Biochemist: The target is diaminopimelate epimerase from Bacillaceae.

Target sequence: MSEDYAFRFHIKDSYPIDKPETKEAVVFTKIKTKAGDILFEGDVRVHVTSIGIFPVVKDIASAVSNKSLRQLLTAEVKRYVRPHRNFL

Starting minibinder: SLKKEIFKFNGRKPSREDYKEFLKELIERLKKGELSEKDKKVAKGFHDSFLKNVDKELSEEFLKLVNQ

Folding the sequences together gives this model.
């Protein structure tokens, strides 16, 4: 199931927002099928806090409509962002 | 910048060999004096988070150069 999609990410920008100890990372996101069709190409905002990594739900929902793919995208962008917490 | 290079590199799901090659590239830049002090700090953080278990000899050489 997850092998049917290819994800590419990169953090374009990050900045503090008006929430305690929270930075917003703007993550370029590209999702392709195994066949090479582009399902989404755009930005997904991710909130990085002391207690966790929280992709913005509205941005996930706008990127893809399929629930399973939304869950996968959420997991994949968190996995990508989490180790960069020291760079933000 | 090095930080942006790292963000893009990590976003492409690099293999162990890709990480090893990036570590070699960082070593060469350090030998040539091509990293600013800001970028040395970024490189050290990248190494600690992603590269330290890739190749012991390369990590030792990197740490020697970045800390001098």
């Amino acid at each position: 199931m997850s092998e049917d999609y290819a994800f590419r990410f990169h953090i374009k920008d990050s900045y503090p927002i008006d929430k305690p100890e929270t930075k917003e990372a703007v993550v370029f996101t590209k999702i392709k099928t195994k066949a090479g069709d582009i399902l989404f190409e755009g930005d997904v905002r991710v909130h990085v806090t002391s207690i966790g990594i929280f992709p913005v739900v509205k941005d996930i929902a706008s990127a893809v409509s399929n629930k399973s793919l939304r869950q996968l995208l959420t997991a994949e962008v968190k996995r990508y962002v989490r180790p960069h917490r020291n760079f933000l | 910048s090095l930080k942006k290079e790292i963000f893009k590199f990590n976003g492409r799901k690099p293999s162990r060999e890709d990480y090893k090659e990036f570590l070699k590239e960082l070593i060469e830049r350090l030998k040539k004096g091509e990293l600013s002090e800001k970028d040395k700090k970024v490189a050290k953080g990248f190494h600690d988070s992603f590269l330290k278990n890739v190749d012991k000899e390369l990590s030792e050489e990197f740490l020697k150069l970045v800390n001098q």

Structural biologist: All structures and changes in binding here are predictions, not measurements.

Biochemist: What does p.Gly45Phe do in the binder's helix 3?

Structural biologist: By the model, it makes binding less likely. Gly45 only grazes target Phe87, and with phenylalanine the binder has no reliable placement. There may be too little room for a ring. The starting design remains the baseline, which each substitution builds on until something beats it.

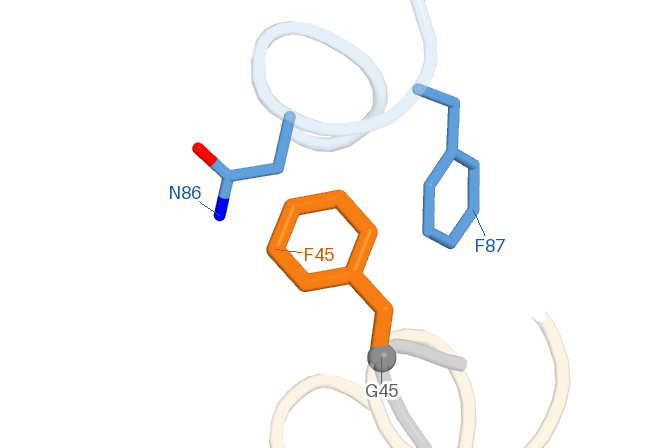
Binder p.Gly45Phe with target Asn86 and Phe87, showing the old residue in gray, the new in orange and the target's in blue. Only one of the repeated predictions is pictured each time, with dashes for its possible hydrogen bonds; only those that persist from model to model count as bonds in the text.

Biochemist: And p.Asp18Glu, in helix 2?

Structural biologist: That design is more likely to bind, by the model, and becomes the baseline. Neither acid keeps a steady contact with the target, but the pose shifts. Binder Lys3 gives up its hydrogen bond to target Phe87's backbone, bonds to target Ser14's backbone and side chain, and rests against target Leu88. The benefit seems indirect.

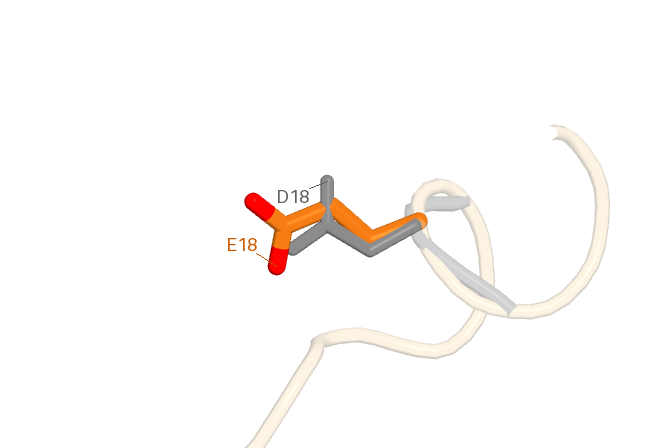
Binder p.Asp18Glu, with no target residue close enough to draw.

Biochemist: What about p.Phe7Asn/p.Gly11Ala, in helix 1?

Structural biologist: The model finds binding far less likely. Phe7 lies against target Ile11, Asp13, Ser14, Phe87 and Leu88, while Gly11 just brushes target His10. The variant has no convincing pose. Polar asparagine may suit that partly greasy patch poorly, though this design cannot separate the substitutions.

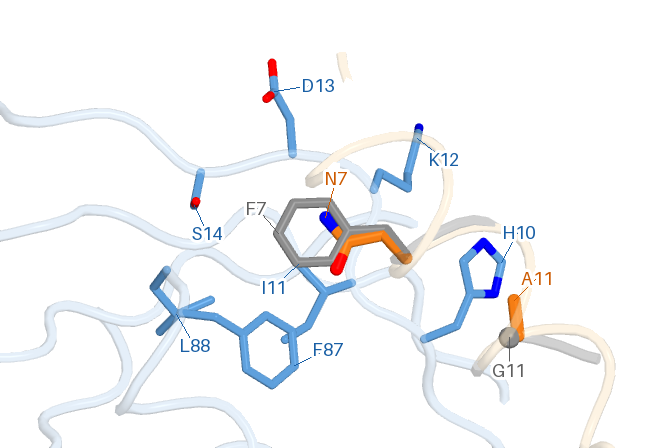
Binder p.Phe7Asn/p.Gly11Ala with target His10, Ile11, Asp13 and Phe87.

Biochemist: How does p.Ile6Gln fare, in the same helix?

Structural biologist: It is far less likely to bind, by the model. Ile6 leans on target Phe87, and with glutamine the placement becomes uncertain. An amide is probably a poor replacement for hydrocarbon against that ring.

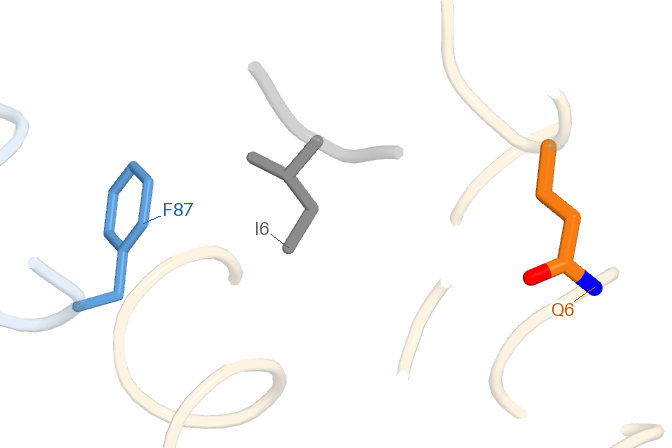
Binder p.Ile6Gln with target Phe87.

Biochemist: And p.Phe50Thr, in helix 3?

Structural biologist: Binding becomes much less likely in the model. Phe50 spans target Pro83, His84 and Phe87. Threonine, small and polar, presumably cannot cover that surface, and no dependable complex emerges.

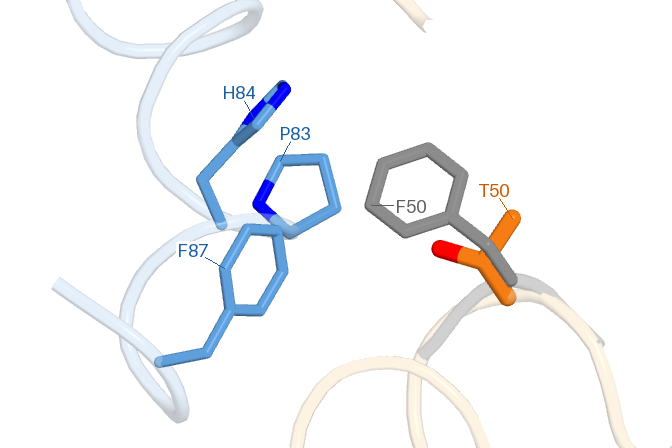
Binder p.Phe50Thr with target Pro83, His84 and Phe87.

Biochemist: What happens next door with p.Ser49Gln?

Structural biologist: The model rates it far less likely to bind. Ser49 hydrogen-bonds to the backbone of target Pro83, whereas glutamine leaves the pose in doubt. It can also form hydrogen bonds, but may be too long here.

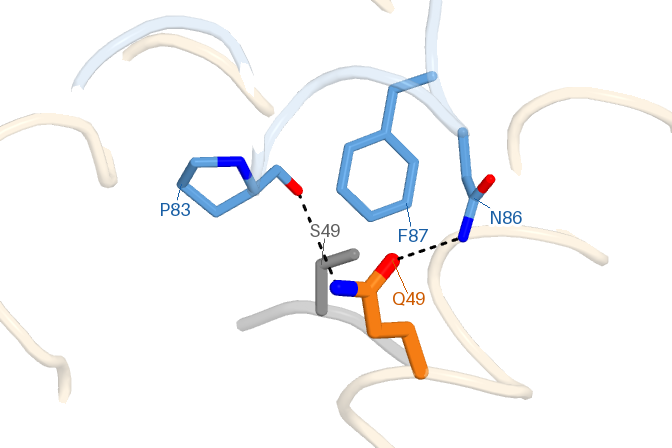
Binder p.Ser49Gln with target Pro83, Asn86 and Phe87.

Biochemist: What about p.Phe7Val?

Structural biologist: It is much less likely to bind, by the model. Phe7's broad contact, including target Ile11 and Phe87, gives way to an uncertain placement. Being hydrophobic is apparently not enough: valine is short and branches at its beta carbon, which helices tend to disfavor.

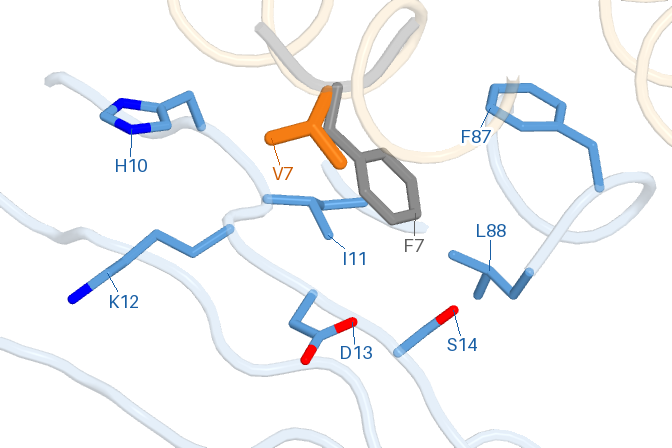
Binder p.Phe7Val with target Ile11, Asp13, Ser14, Phe87 and Leu88.

Biochemist: And p.Phe7Leu/p.Gly11Ala?

Structural biologist: By the model, this pair makes binding more likely, and both join Glu18 in the baseline. Leu7 keeps only the contacts with target Ile11 and Asp13, while Ala11 settles against target His10, which glycine hardly reaches. Both residues favor helices, and the added methyl may improve the fit, but neither can take sole credit.

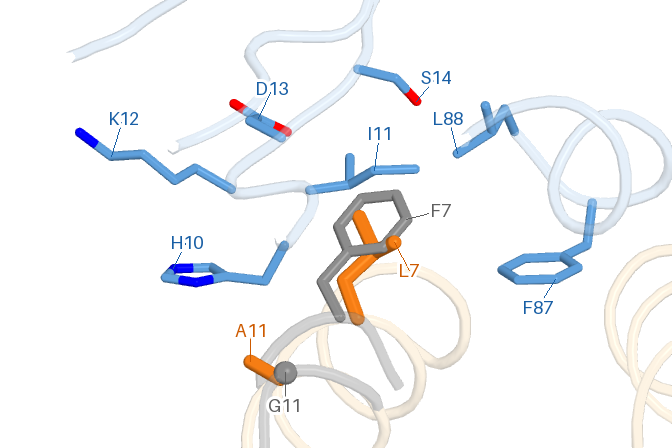
Binder p.Phe7Leu/p.Gly11Ala with target His10, Ile11, Asp13 and Phe87.

Biochemist: What does p.Leu7Phe do, with Ala11 in place?

Structural biologist: It leaves the design far less likely to bind, by the model. Leu7's fit against target Ile11 and Asp13 is replaced by no trustworthy pose. Since Phe7 docks with Gly11 present, the two binder positions seem coupled: perhaps the ring and the methyl cannot both be accommodated.

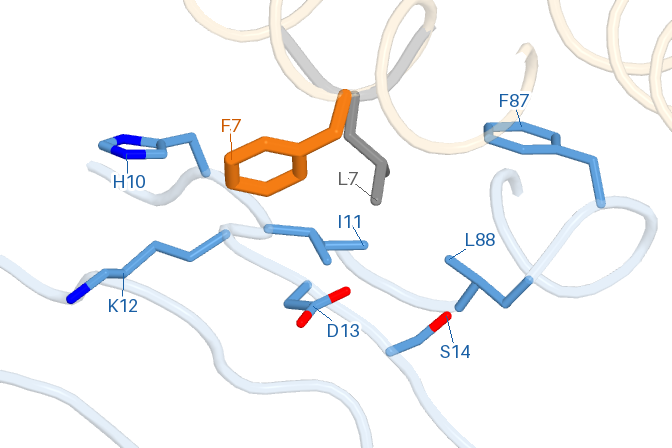
Binder p.Leu7Phe with target His10, Ile11, Asp13 and Phe87.

Biochemist: How about p.Phe46Tyr, in helix 3?

Structural biologist: The model makes this design less likely to bind. Either ring sits against target Phe87, but binder Asn10 loses its hydrogen bond to target His84. The added hydroxyl may nudge the interface out of alignment.

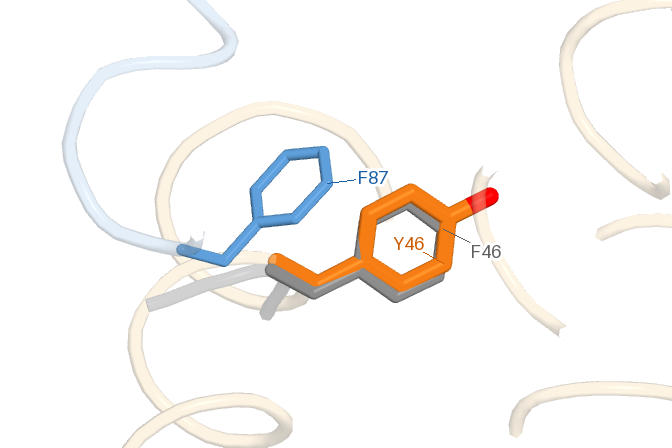
Binder p.Phe46Tyr with target Phe87.

Biochemist: And p.Leu7Ile?

Structural biologist: Binding is far less likely, according to the model. Leucine meets target Ile11 and Asp13, yet its isomer yields no reliable arrangement. That points to shape, with beta branching a possible problem, as for valine.

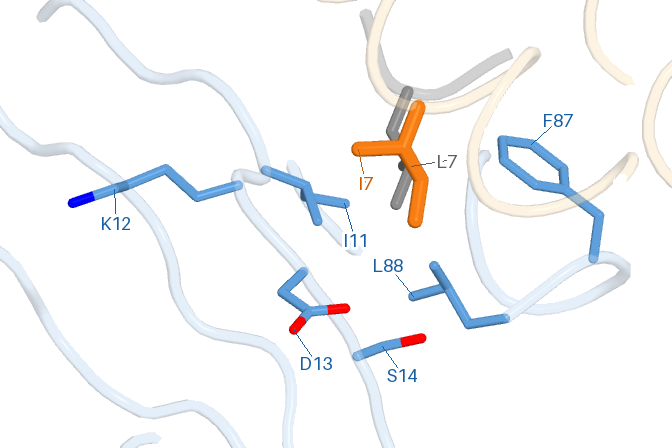
Binder p.Leu7Ile with target Ile11, Asp13 and Phe87.

Biochemist: What comes of p.Phe50Ile?

Structural biologist: A design much less likely to bind, by the model. Phe50 covers target Pro83, His84 and Phe87, but with isoleucine the docking is doubtful. Threonine's polarity is therefore probably not the whole explanation at this position.

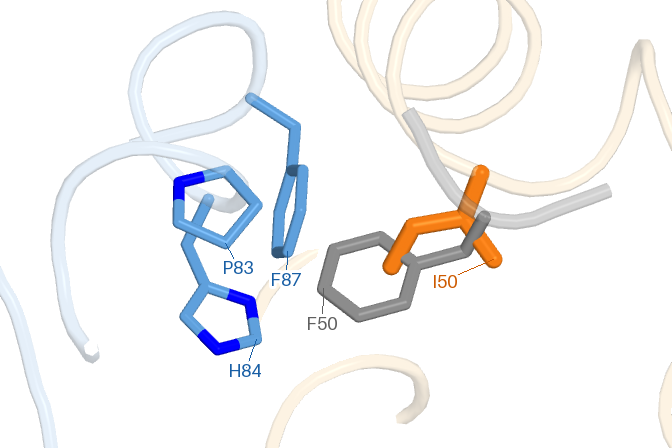
Binder p.Phe50Ile with target Pro83, His84 and Phe87.

Biochemist: And p.Lys13Glu, in the loop after helix 1?

Structural biologist: The model finds it more likely to bind, so Glu13 enters the baseline. Lys13 hydrogen-bonds to target Phe9's backbone but lies against target Arg8, another positive charge. Glutamate instead forms a salt bridge with that arginine, plausibly turning repulsion into attraction.

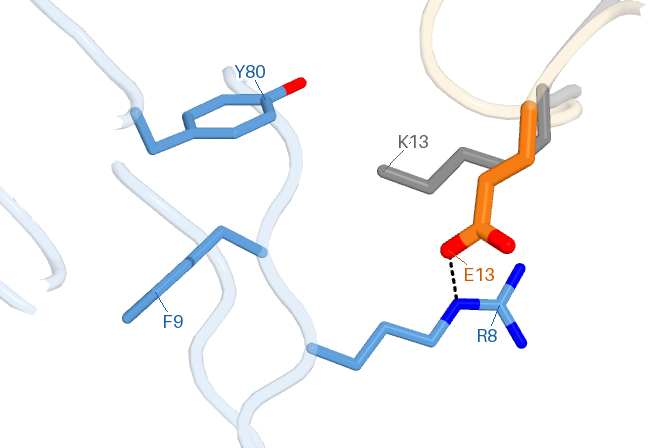
Binder p.Lys13Glu with target Arg8, Phe9 and Tyr80.

Biochemist: How does p.Leu7Phe fare on this baseline?

Structural biologist: Again the model judges binding far less likely. Leu7 contacts target Ile11 and Asp13, while the ring leaves the complex unresolved. Glu13 does not rescue the pairing of Phe7 with Ala11.

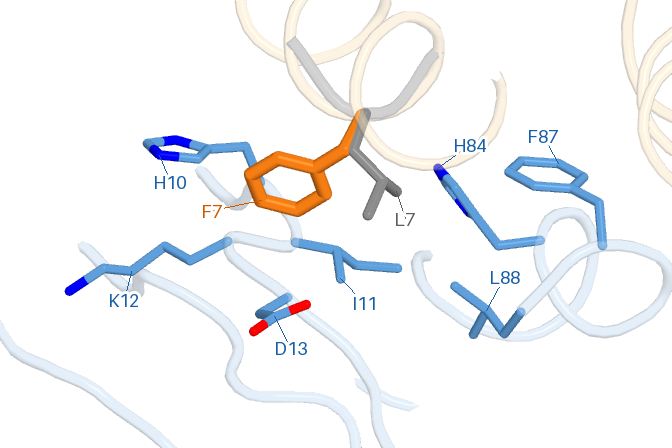
Binder p.Leu7Phe with target His10, Ile11, Asp13, His84 and Phe87.

Biochemist: What about p.Ile6Phe?

Structural biologist: That is far less likely to bind, by the model. Ile6 rests on target Phe87, and although aromatic rings can stack, no credible pose appears. Taken with glutamine, this suggests that both shape and hydrophobicity matter.

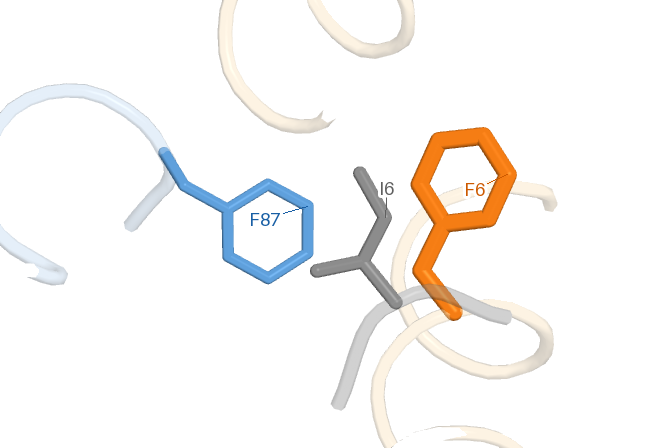
Binder p.Ile6Phe with target Phe87.

Biochemist: And p.Phe50Leu?

Structural biologist: In the model, binding is much less likely. Like threonine and isoleucine, leucine gives no secure placement. The surface formed by target Pro83, His84 and Phe87 seems to need a broad, flat ring.

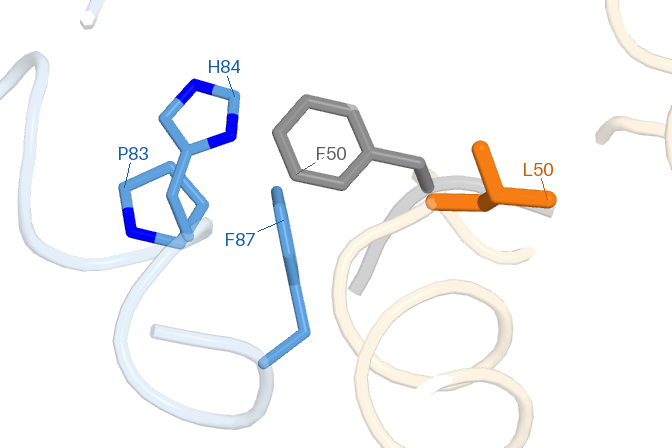
Binder p.Phe50Leu with target Pro83, His84 and Phe87.

Biochemist: What does p.Asn10Gln do, in helix 1?

Structural biologist: It makes the design more likely to bind, by the model, and is kept. Both amides hydrogen-bond to target His84, so the contacts alone do not explain the gain. Glutamine's extra reach might allow better geometry.

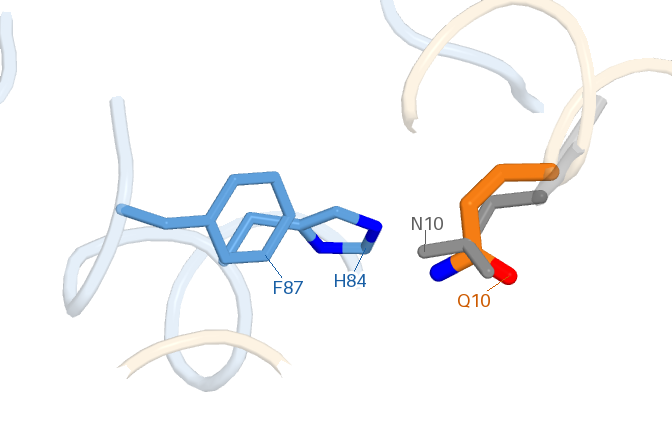
Binder p.Asn10Gln with target His84 and Phe87.

Biochemist: Which design is best overall?

Structural biologist: The one carrying p.Phe7Leu/p.Asn10Gln/p.Gly11Ala/p.Lys13Glu/p.Asp18Glu. By the model, it is far more likely to bind than the starting design, and its interface is confidently predicted.

Its sequence: SLKKEILKFQAREPSREEYKEFLKELIERLKKGELSEKDKKVAKGFHDSFLKNVDKELSEEFLKLVNQ

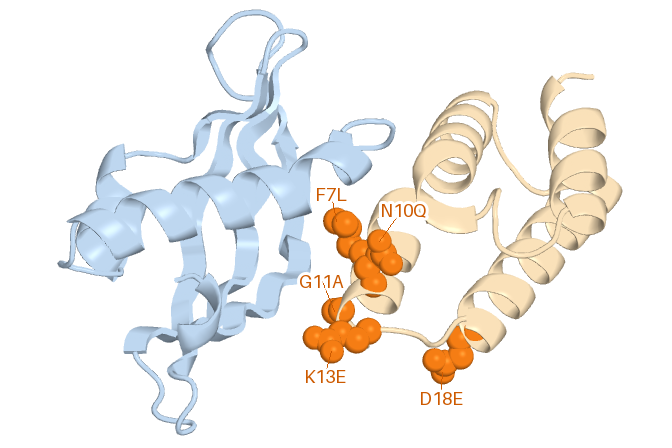
The whole final complex, with the target pale blue, the binder pale orange and side chains that differ from the start as orange spheres.

Biochemist: So what does this target want from a binder?

Structural biologist: The predictions favor closely fitted hydrophobic side chains around target Phe87, supplied by binder Ile6, Phe46 and Phe50, with the last ring also covering target Pro83 and His84. Along the target's strand, they favor binder Leu7 and Ala11 together, the leucine against target Ile11 and Asp13 and the alanine against target His10.

The favored polar contacts join binder Lys3 to target Ser14, binder Gln10 to target His84, the short binder Ser49 to target Pro83's backbone, and acidic binder Glu13 to target Arg8. Binder Glu18 appears to help indirectly.

On the binder, the predictions argue against glutamine or phenylalanine at 6, beta branching at 7, Phe7 combined with Ala11, a positive charge at 13, a bulky ring at 45, tyrosine at 46, glutamine's length at 49, and giving up the aromatic ring at 50.